# A minibinder against a Paracoccaceae histidine kinase

The target was a histidine kinase from Paracoccaceae, or possibly one domain of it: MIDWTRVLELREEVGQSEFAPVLELFMDEVEEIVMRLSRDDPAKLARDLHFLKGSAWNLGFAEFGALCQSSETQTLRGQLAEISIKQIISCYSRSKQLFMRDLARMVDDREGGQAGVA

The starting minibinder had this sequence: GLMKERFSSLRSIRESGLSAEEIIEKIEELLEEIKEKRKNSTDEEDKDTYELIYYLVRRYLKRFIEEQRRR

A model of the two together, with the target as the first chain:
């Protein structure tokens, strides 16, 4: 499920003209990290999961963010066998699909009130 | 917020009419400013936000440079 309230907050935060470019940068950075996740270096895995958690929050990927948070906690506790890289990638892919499918409809929202007063 | 301030700065630089080389220099200065803001922040949420912004602006700079190389 996508937290579209948070996505709209991001749009207001960065400005409408920067929203699409910023989303593209977010997705590029997140995807590069997700595709390189590995349990070989637990300290790096923890840092990567921490970054992915913060990025998921900004993109409204609530389920992916929760998975990154629980996986980060497991990594810090040395519970690496409990972490499924495949599950993390699958969750990201599902979140991205939902996000991209509904993005135009959910953010092309101009009825909501006073359009640009600035 | 922190993202608006940093991306407003980036937008100003991009729309400045400066040469590509001048734009690159300004973005590199912005990256250093973001690093200092992160270092000096006492709030962990702000630190995480600045780190995120840093990587996004750095990725923008990389793409900008690659676009200029194609000219």
């Amino acid at each position: 499920m996508i937290d579209w309230t948070r996505v709209l907050e991001l749009r207001e935060e960065v400005g409408q003209s920067e929203f699409a470019p910023v989303l593209e940068l977010f997705m590029d950075e997140v995807e590069e990290i997700v595709m390189r996740l590995s349990r070989d270096d637990p300290a790096k895995l923890a840092r990567d999961l921490h970054f992915l958690k913060g990025s998921a929050w900004n993109l409204g990927f609530a389920e992916f963010g929760a998975l990154c948070q629980s996986s980060e906690t497991q990594t810090l506790r040395g519970q690496l066998a409990e972490i499924s890289i495949k599950q993390i990638i699958s969750c990201y892919s599902r979140s991205k699909q939902l996000f991209m499918r509904d993005l135009a409809r959910m953010v092309d929202d101009r009825e909501g009130g006073q359009a640009g007063v600035a | 917020g922190l993202m608006k301030e940093r991306f407003s700065s980036l937008r100003s630089i991009r729309e400045s009419g400066l040469s590509a080389e001048e734009i690159i220099e300004k973005i590199e200065e912005l990256l250093e400013e973001i690093k200092e803001k992160r270092k000096n922040s006492t709030d962990e949420e702000d630190k995480d936000t600045y780190e995120l912004i840093y990587y996004l602006v750095r990725r923008y700079l990389k793409r900008f440079i690659e676009e200029q190389r194609r000219r």

All structures and outcomes described here were predicted by computation at the binding interface, and none was measured.

## The contact at target Glu13 and the patch around target Phe26

The first step changed binder lysine 4 to arginine and glutamate 33 to leucine, and the prediction placed the variant about level with the starting design, which was kept. Arg4 lay against target Glu13, as the lysine had, and added hydrogen bonds to the backbone of target Glu12 and Glu13. Position 33 made no lasting contact in either form, while binder Leu52 lost touch with target Phe26.

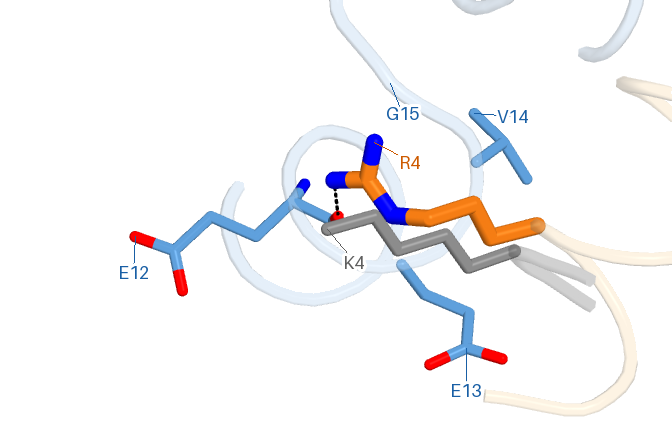
Lysine 4 to arginine beside target Glu12 and Glu13, with the old side chain gray, the new one orange and target residues blue. Dashes in these pictures mark polar contacts in a single prediction; the text counts only contacts that most of the models share.

With leucine 52 to isoleucine and leucine 56 to isoleucine in place, the binder was predicted to far outperform the starting design, and both changes in its third helix were carried forward. Ile52 still met target Phe26 and Phe51 but exchanged target Ser55 for Gly54. Ile56 kept target Leu25 and Phe26 and also reached Val22. Elsewhere, binder Met3 gained target Leu10, and binder Glu51 gained target Phe51. Isoleucine branches closer to the backbone than leucine, a shape that apparently fitted this hydrophobic patch better.

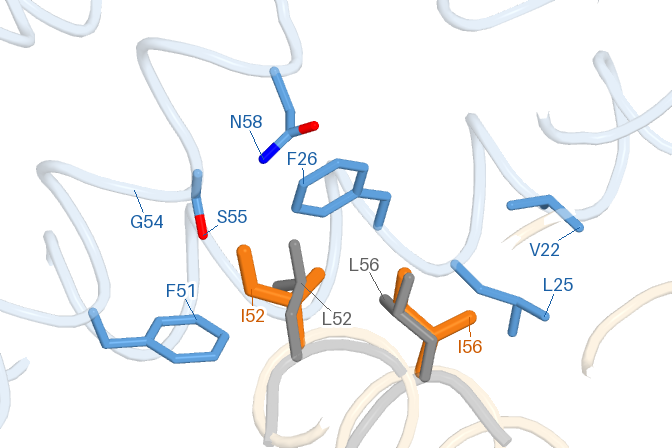
Leucines 52 and 56 to isoleucine among target Val22, Leu25, Phe26 and Phe51.

A variant with arginine 11 to lysine and isoleucine 56 to leucine was built from the best design so far, and was modelled as the weaker binder. Lys11 kept the hydrogen bond to target Ser17 and the packing against Glu18, but not the salt bridge to that glutamate. Leu56 no longer reached target Val22, and several contacts of the binder's first helix rearranged. Either change could have been responsible.

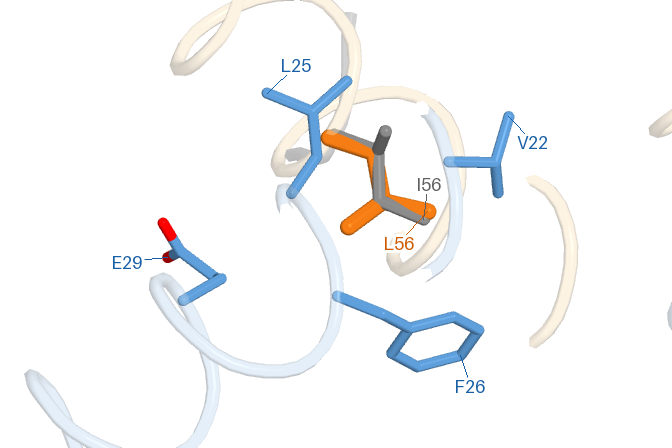
Isoleucine 56 to leucine near target Val22, Leu25 and Phe26.

## The aromatic contacts and the acidic rim

Predicted affinity after changing binder phenylalanine 7 to arginine and arginine 63 to lysine fell steeply, and no reliable bound arrangement emerged. Phe7 had covered target Val14 and Val22, while Arg63 had paired with target Glu24 and Asp28 and rested on Leu25. A charge facing valines was a plausible cause, though the shorter lysine may also have mattered.

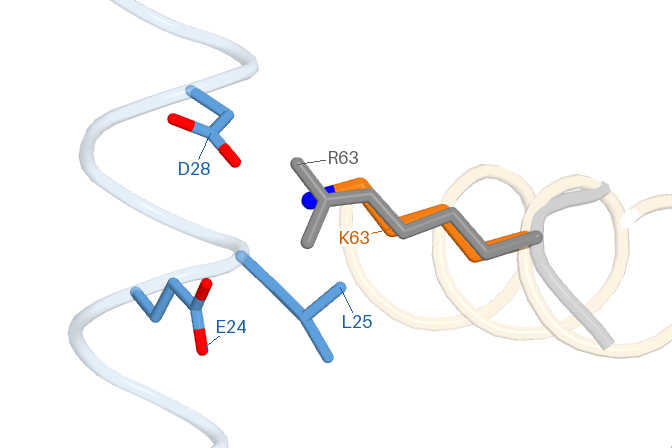
Arginine 63 to lysine, overlaid on the earlier pose, with target Glu24, Leu25 and Asp28.

Changing binder aspartate 48 to serine and tyrosine 55 to asparagine put the variant far below the best design so far in the prediction, with its placement uncertain. Asp48 had hydrogen-bonded to target His50, and Tyr55 had lain against target Glu29 and Phe51. The smaller side chains probably could not maintain those contacts.

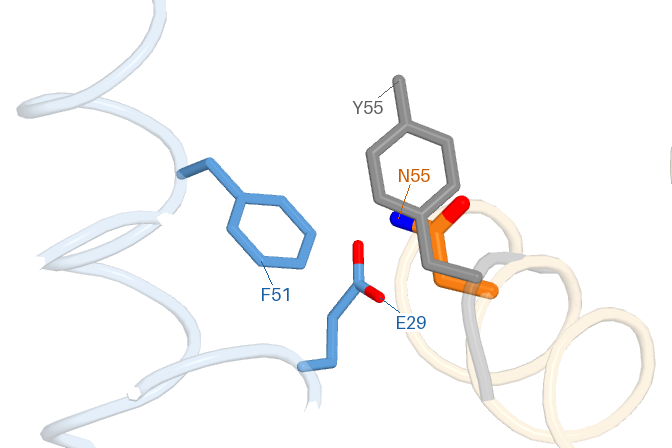
Tyrosine 55 to asparagine beside target Glu29 and Phe51.

With glutamate 51 to aspartate and arginine 59 to lysine, the binder was expected to fall well short of the best design so far. Glu51 had packed against target Phe51, which the shorter Asp51 only grazed. Lys59 kept the salt bridges to target Glu29 and Glu32, and replaced packing against target Asp28 with another. Charge pairing alone thus seemed insufficient where packing was lost.

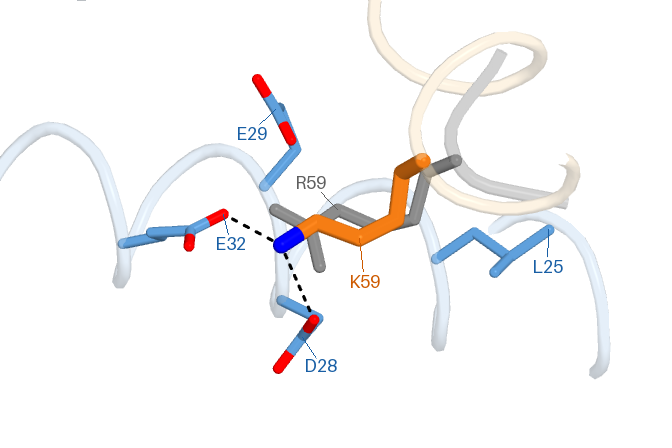
Arginine 59 to lysine facing target Leu25, Asp28, Glu29 and Glu32.

The next step changed binder glutamate 45 to aspartate and tyrosine 60 to isoleucine, giving a much weaker predicted binder that could not be placed with confidence. Glu45 had made no stable contact, whereas Tyr60 had leaned on target Leu25. Loss of the ring was the likelier explanation, but it was not tested alone.

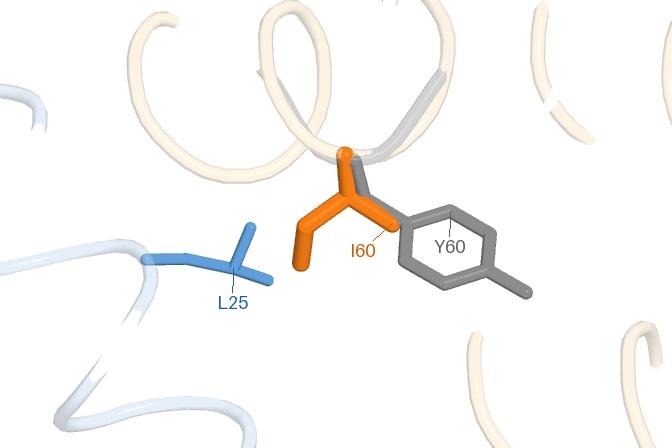
Tyrosine 60 to isoleucine, overlaid on the earlier pose, next to target Leu25.

Computed affinity for binder phenylalanine 7 to glutamine with arginine 11 to histidine dropped sharply, again without a dependable pose. The changes removed the ring over target Val14 and Val22 and the arginine that had engaged target Ser17 and Glu18. Both polar replacements of Phe7 had now fared badly, suggesting a need for a hydrophobic group, although each had a companion change.

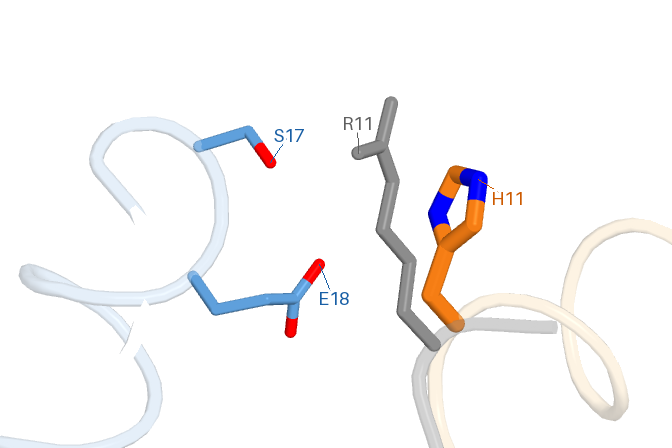
Arginine 11 to histidine, overlaid on the earlier pose, with target Ser17 and Glu18.

## Target Glu18 and the hydrophobic center

Scoring of binder arginine 14 to threonine with isoleucine 56 to leucine predicted weaker binding than for the best design so far. Thr14 gave up the salt bridge to target Glu18, and Leu56 again missed target Val22. As in the earlier return to Leu56, binder Phe7 also lost target Val14. These repeated losses pointed to a preference for isoleucine at 56.

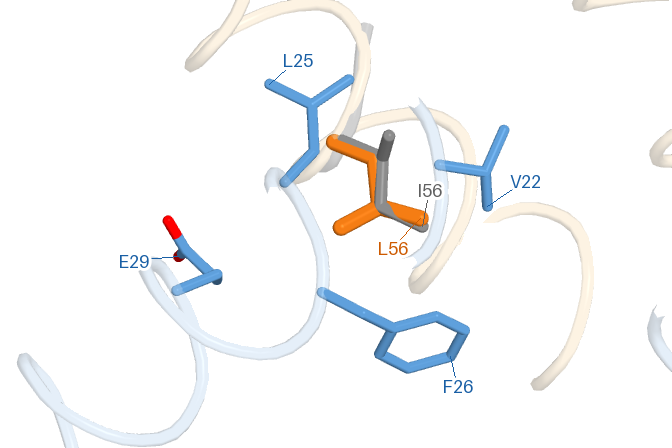
Isoleucine 56 to leucine with target Val22, Leu25, Phe26 and Glu29.

Carrying arginine 11 to lysine and isoleucine 52 to leucine, the binder was predicted to underperform the best design so far by a wide margin. Lys11 held target Ser17 but lost Glu18. Leu52 stayed on target Phe26 and Phe51, yet touched Asn58 in place of Gly54, perhaps a poorer seat for a nonpolar side chain.

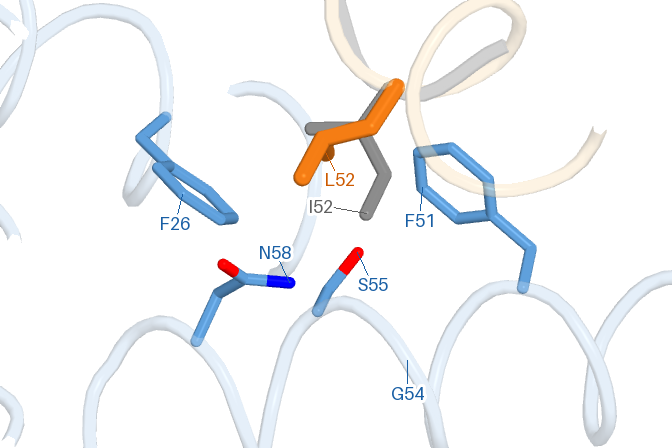
Isoleucine 52 to leucine among target Phe26, Phe51, Gly54 and Asn58.

## Around target Glu29 and Phe51

Binder isoleucine 23 to lysine and tyrosine 55 to arginine were then built into the best design so far. The variant was modelled as the stronger binder, and both changes were kept. Arg55 preserved the tyrosine's packing against target Glu29 and Phe51 and added a salt bridge to Glu29. Its long aliphatic stem and charged tip plausibly suited an aromatic ring beside a carboxylate. Position 23, in the binder's second helix, had no steady contact before or after, though an indirect contribution remained possible.

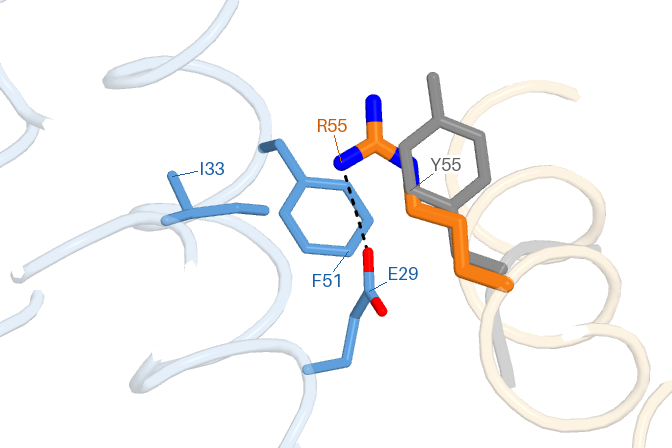
Tyrosine 55 to arginine beside target Glu29, Ile33 and Phe51.

Predicted affinity with binder isoleucine 52 to valine and arginine 58 to methionine went far down. Val52, though smaller, still touched target Phe26 and Phe51, but neutral Met58 lost the salt bridge that Arg58 had made to target Glu29. Binder Ile56 also parted from target Val22, and binder Met3 moved from target Leu10 to Phe26. Reduced bulk, lost charge or both may have been at fault.

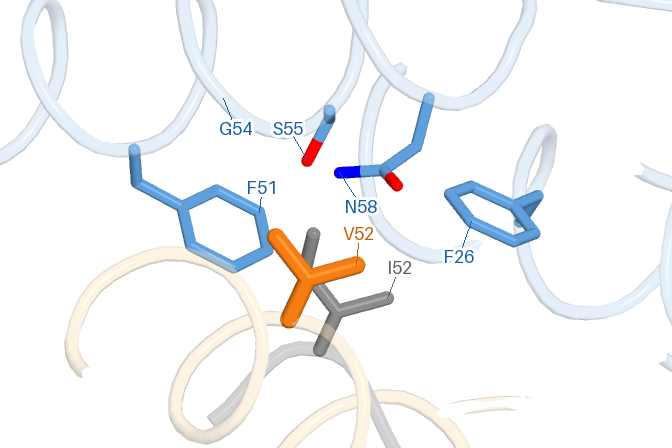
Isoleucine 52 to valine near target Phe26, Phe51 and Gly54.

For binder isoleucine 52 to leucine with lysine 62 to arginine, the prediction came out far below the best design so far. Position 62 formed no lasting contact either way. Leu52 added target Ser55 and Asn58 to its contacts, while binder Ile56 lost target Val22. Both returns to Leu52 had brought large losses with different partners, implying that shape mattered more here than touching additional residues.

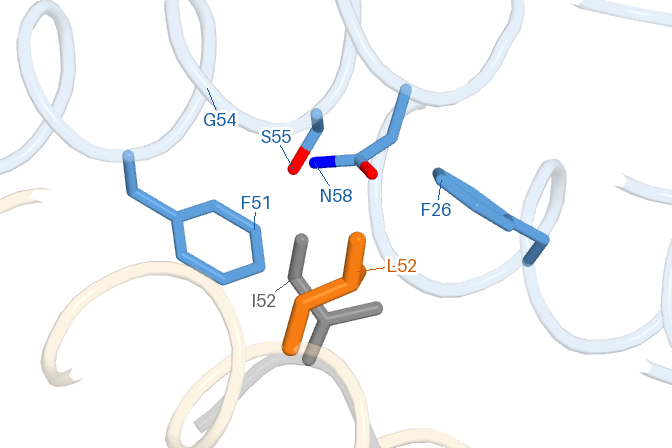
Isoleucine 52 to leucine with target Phe26, Phe51, Ser55 and Asn58.

## The binder's first helix and the edge at target Asn58

With lysine 4 to arginine and arginine 11 to lysine in place, the binder was predicted to outperform the best design so far, and both changes were retained. Arg4 kept the backbone hydrogen bond with target Glu13 and added a bond to the backbone of target Glu12. Lys11 met target Ser17 and Glu18 just as the arginine had. The new bond may have helped, but Arg4 had earlier appeared in a level variant and Lys11 in poorer ones, so their value seemed to depend on the surrounding sequence.

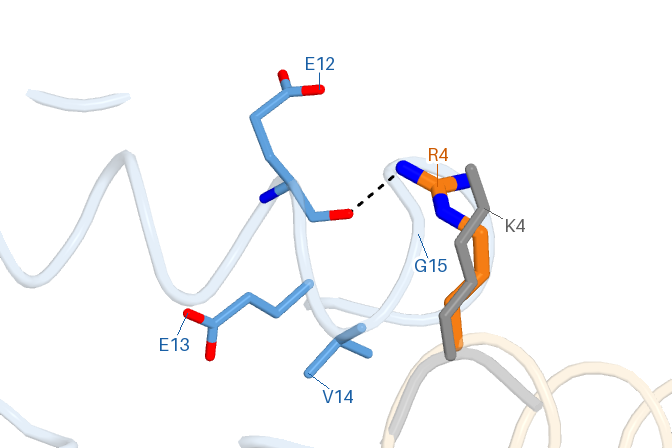
Lysine 4 to arginine alongside target Glu12, Glu13, Val14 and Gly15.

A variant with binder glutamate 25 to glutamine and threonine 49 to asparagine followed, and was computed to bind more weakly than the best design so far. Neither original residue had steadily engaged the target, nor did Gln25. Asn49 gained a hydrogen bond to target Asn58, while binder Met3 lost target Val14. Such a bond must compete with water and may not have repaid the lost packing.

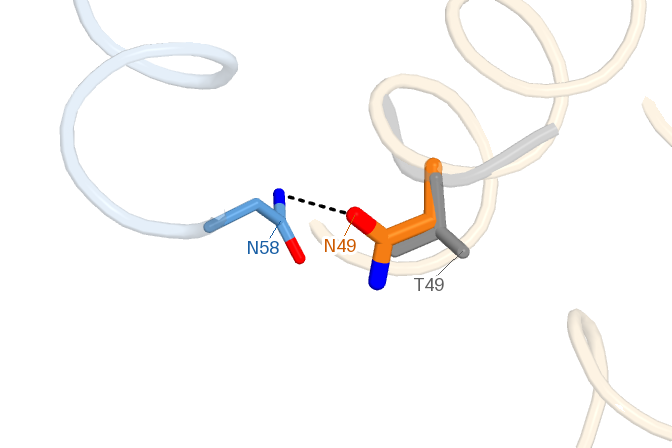
Threonine 49 to asparagine next to target Asn58.

Expected affinity for binder leucine 2 to proline with methionine 3 to proline fell greatly. Position 2 had no stable contact in either form, but Met3 had nestled against target Leu10, Glu13 and Val14, whereas Pro3 merely brushed Glu13. Proline lacks both methionine's reach and a backbone amide hydrogen, so the pair may also have disturbed the start of the helix.

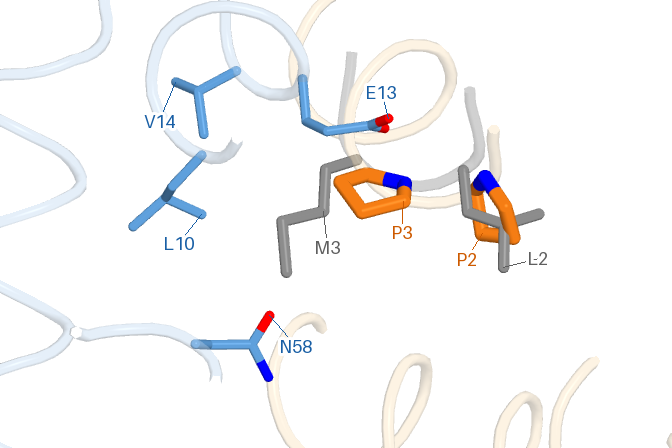
Leucine 2 and methionine 3 to proline, with target Leu10, Glu13 and Val14.

Scoring of binder phenylalanine 7 to tyrosine with arginine 14 to glycine placed predicted binding far below that of the best design so far. Tyr7 kept target Val22 but lost Val14, Gly14 could not pair with target Glu18, and binder Ile56 slipped off target Val22. A hydroxyl near valines and a flexible glycine within a helix were both plausible liabilities.

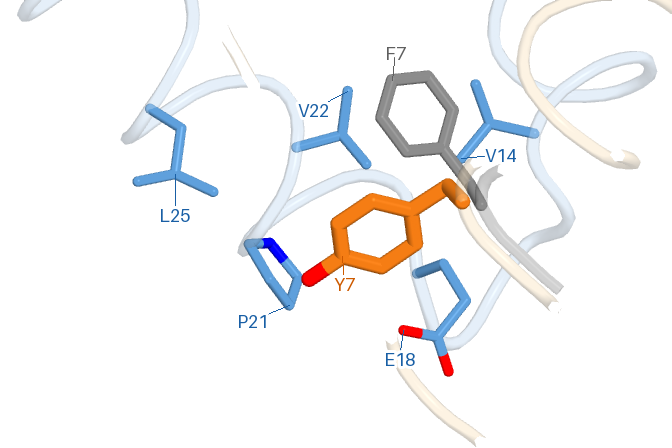
Phenylalanine 7 to tyrosine among target Val14, Glu18, Pro21 and Val22.

With methionine 3 to proline and arginine 14 to threonine, the binder was modelled as far weaker than the best design so far. Pro3 lost the methionine's contacts, Thr14 scarcely reached target Glu18, and the binder shifted. Its Phe7 left target Val22, its Lys11 left target Ser17, and its Arg6 met target Glu13 while approaching the like charge of target Arg6. The two replaced residues had probably helped hold the first helix in register.

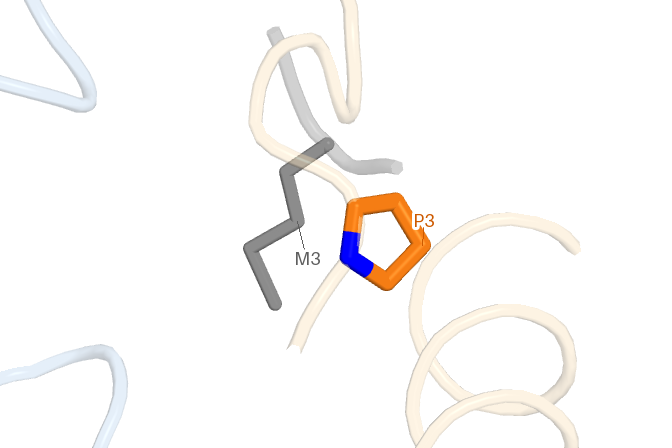
Methionine 3 to proline, with the old binder overlaid on the new pose and no target residue near enough to draw.

## The interface as a whole

The best design overall combined Arg4, Lys11, Lys23, Ile52, Arg55 and Ile56. It was predicted to bind far better than the starting design, through a confidently modelled interface.

Its sequence was: GLMRERFSSLKSIRESGLSAEEKIEKIEELLEEIKEKRKNSTDEEDKDTYEIIYRIVRRYLKRFIEEQRRR

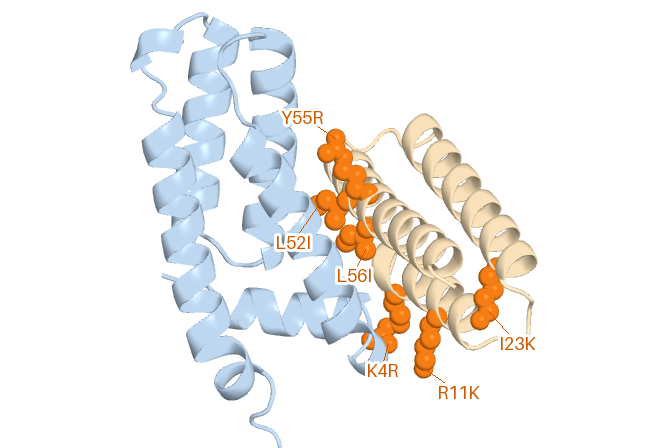
The final complex, with the target pale blue, the binder pale orange and side chains that differ from the start as orange spheres.

The predictions favored a closely fitted hydrophobic center. Binder Ile52 and Ile56 together covered target Val22, Leu25, Phe26 and Phe51, supported by the ring of binder Tyr60. In the first helix, a long nonpolar Met3 and an aromatic Phe7 covered target Leu10, Val14 and Val22.

Around this center, they favored long, positively charged side chains facing the target's acids: binder Arg14 at target Glu18, and binder Arg55, Arg58, Arg59 and Arg63 along target Glu24, Asp28, Glu29 and Glu32. Binder Arg4, Lys11 and Asp48 supplied hydrogen bonds, and binder Glu51 added packing.

They disfavored variants with leucine at binder position 52 or 56, valine at 52, polar groups at 7, proline at 3, or shorter side chains at most rim contacts. Because changes came in pairs, these individual preferences remained inferences, but an added hydrogen bond or salt bridge generally did not improve predicted binding when nonpolar packing was lost.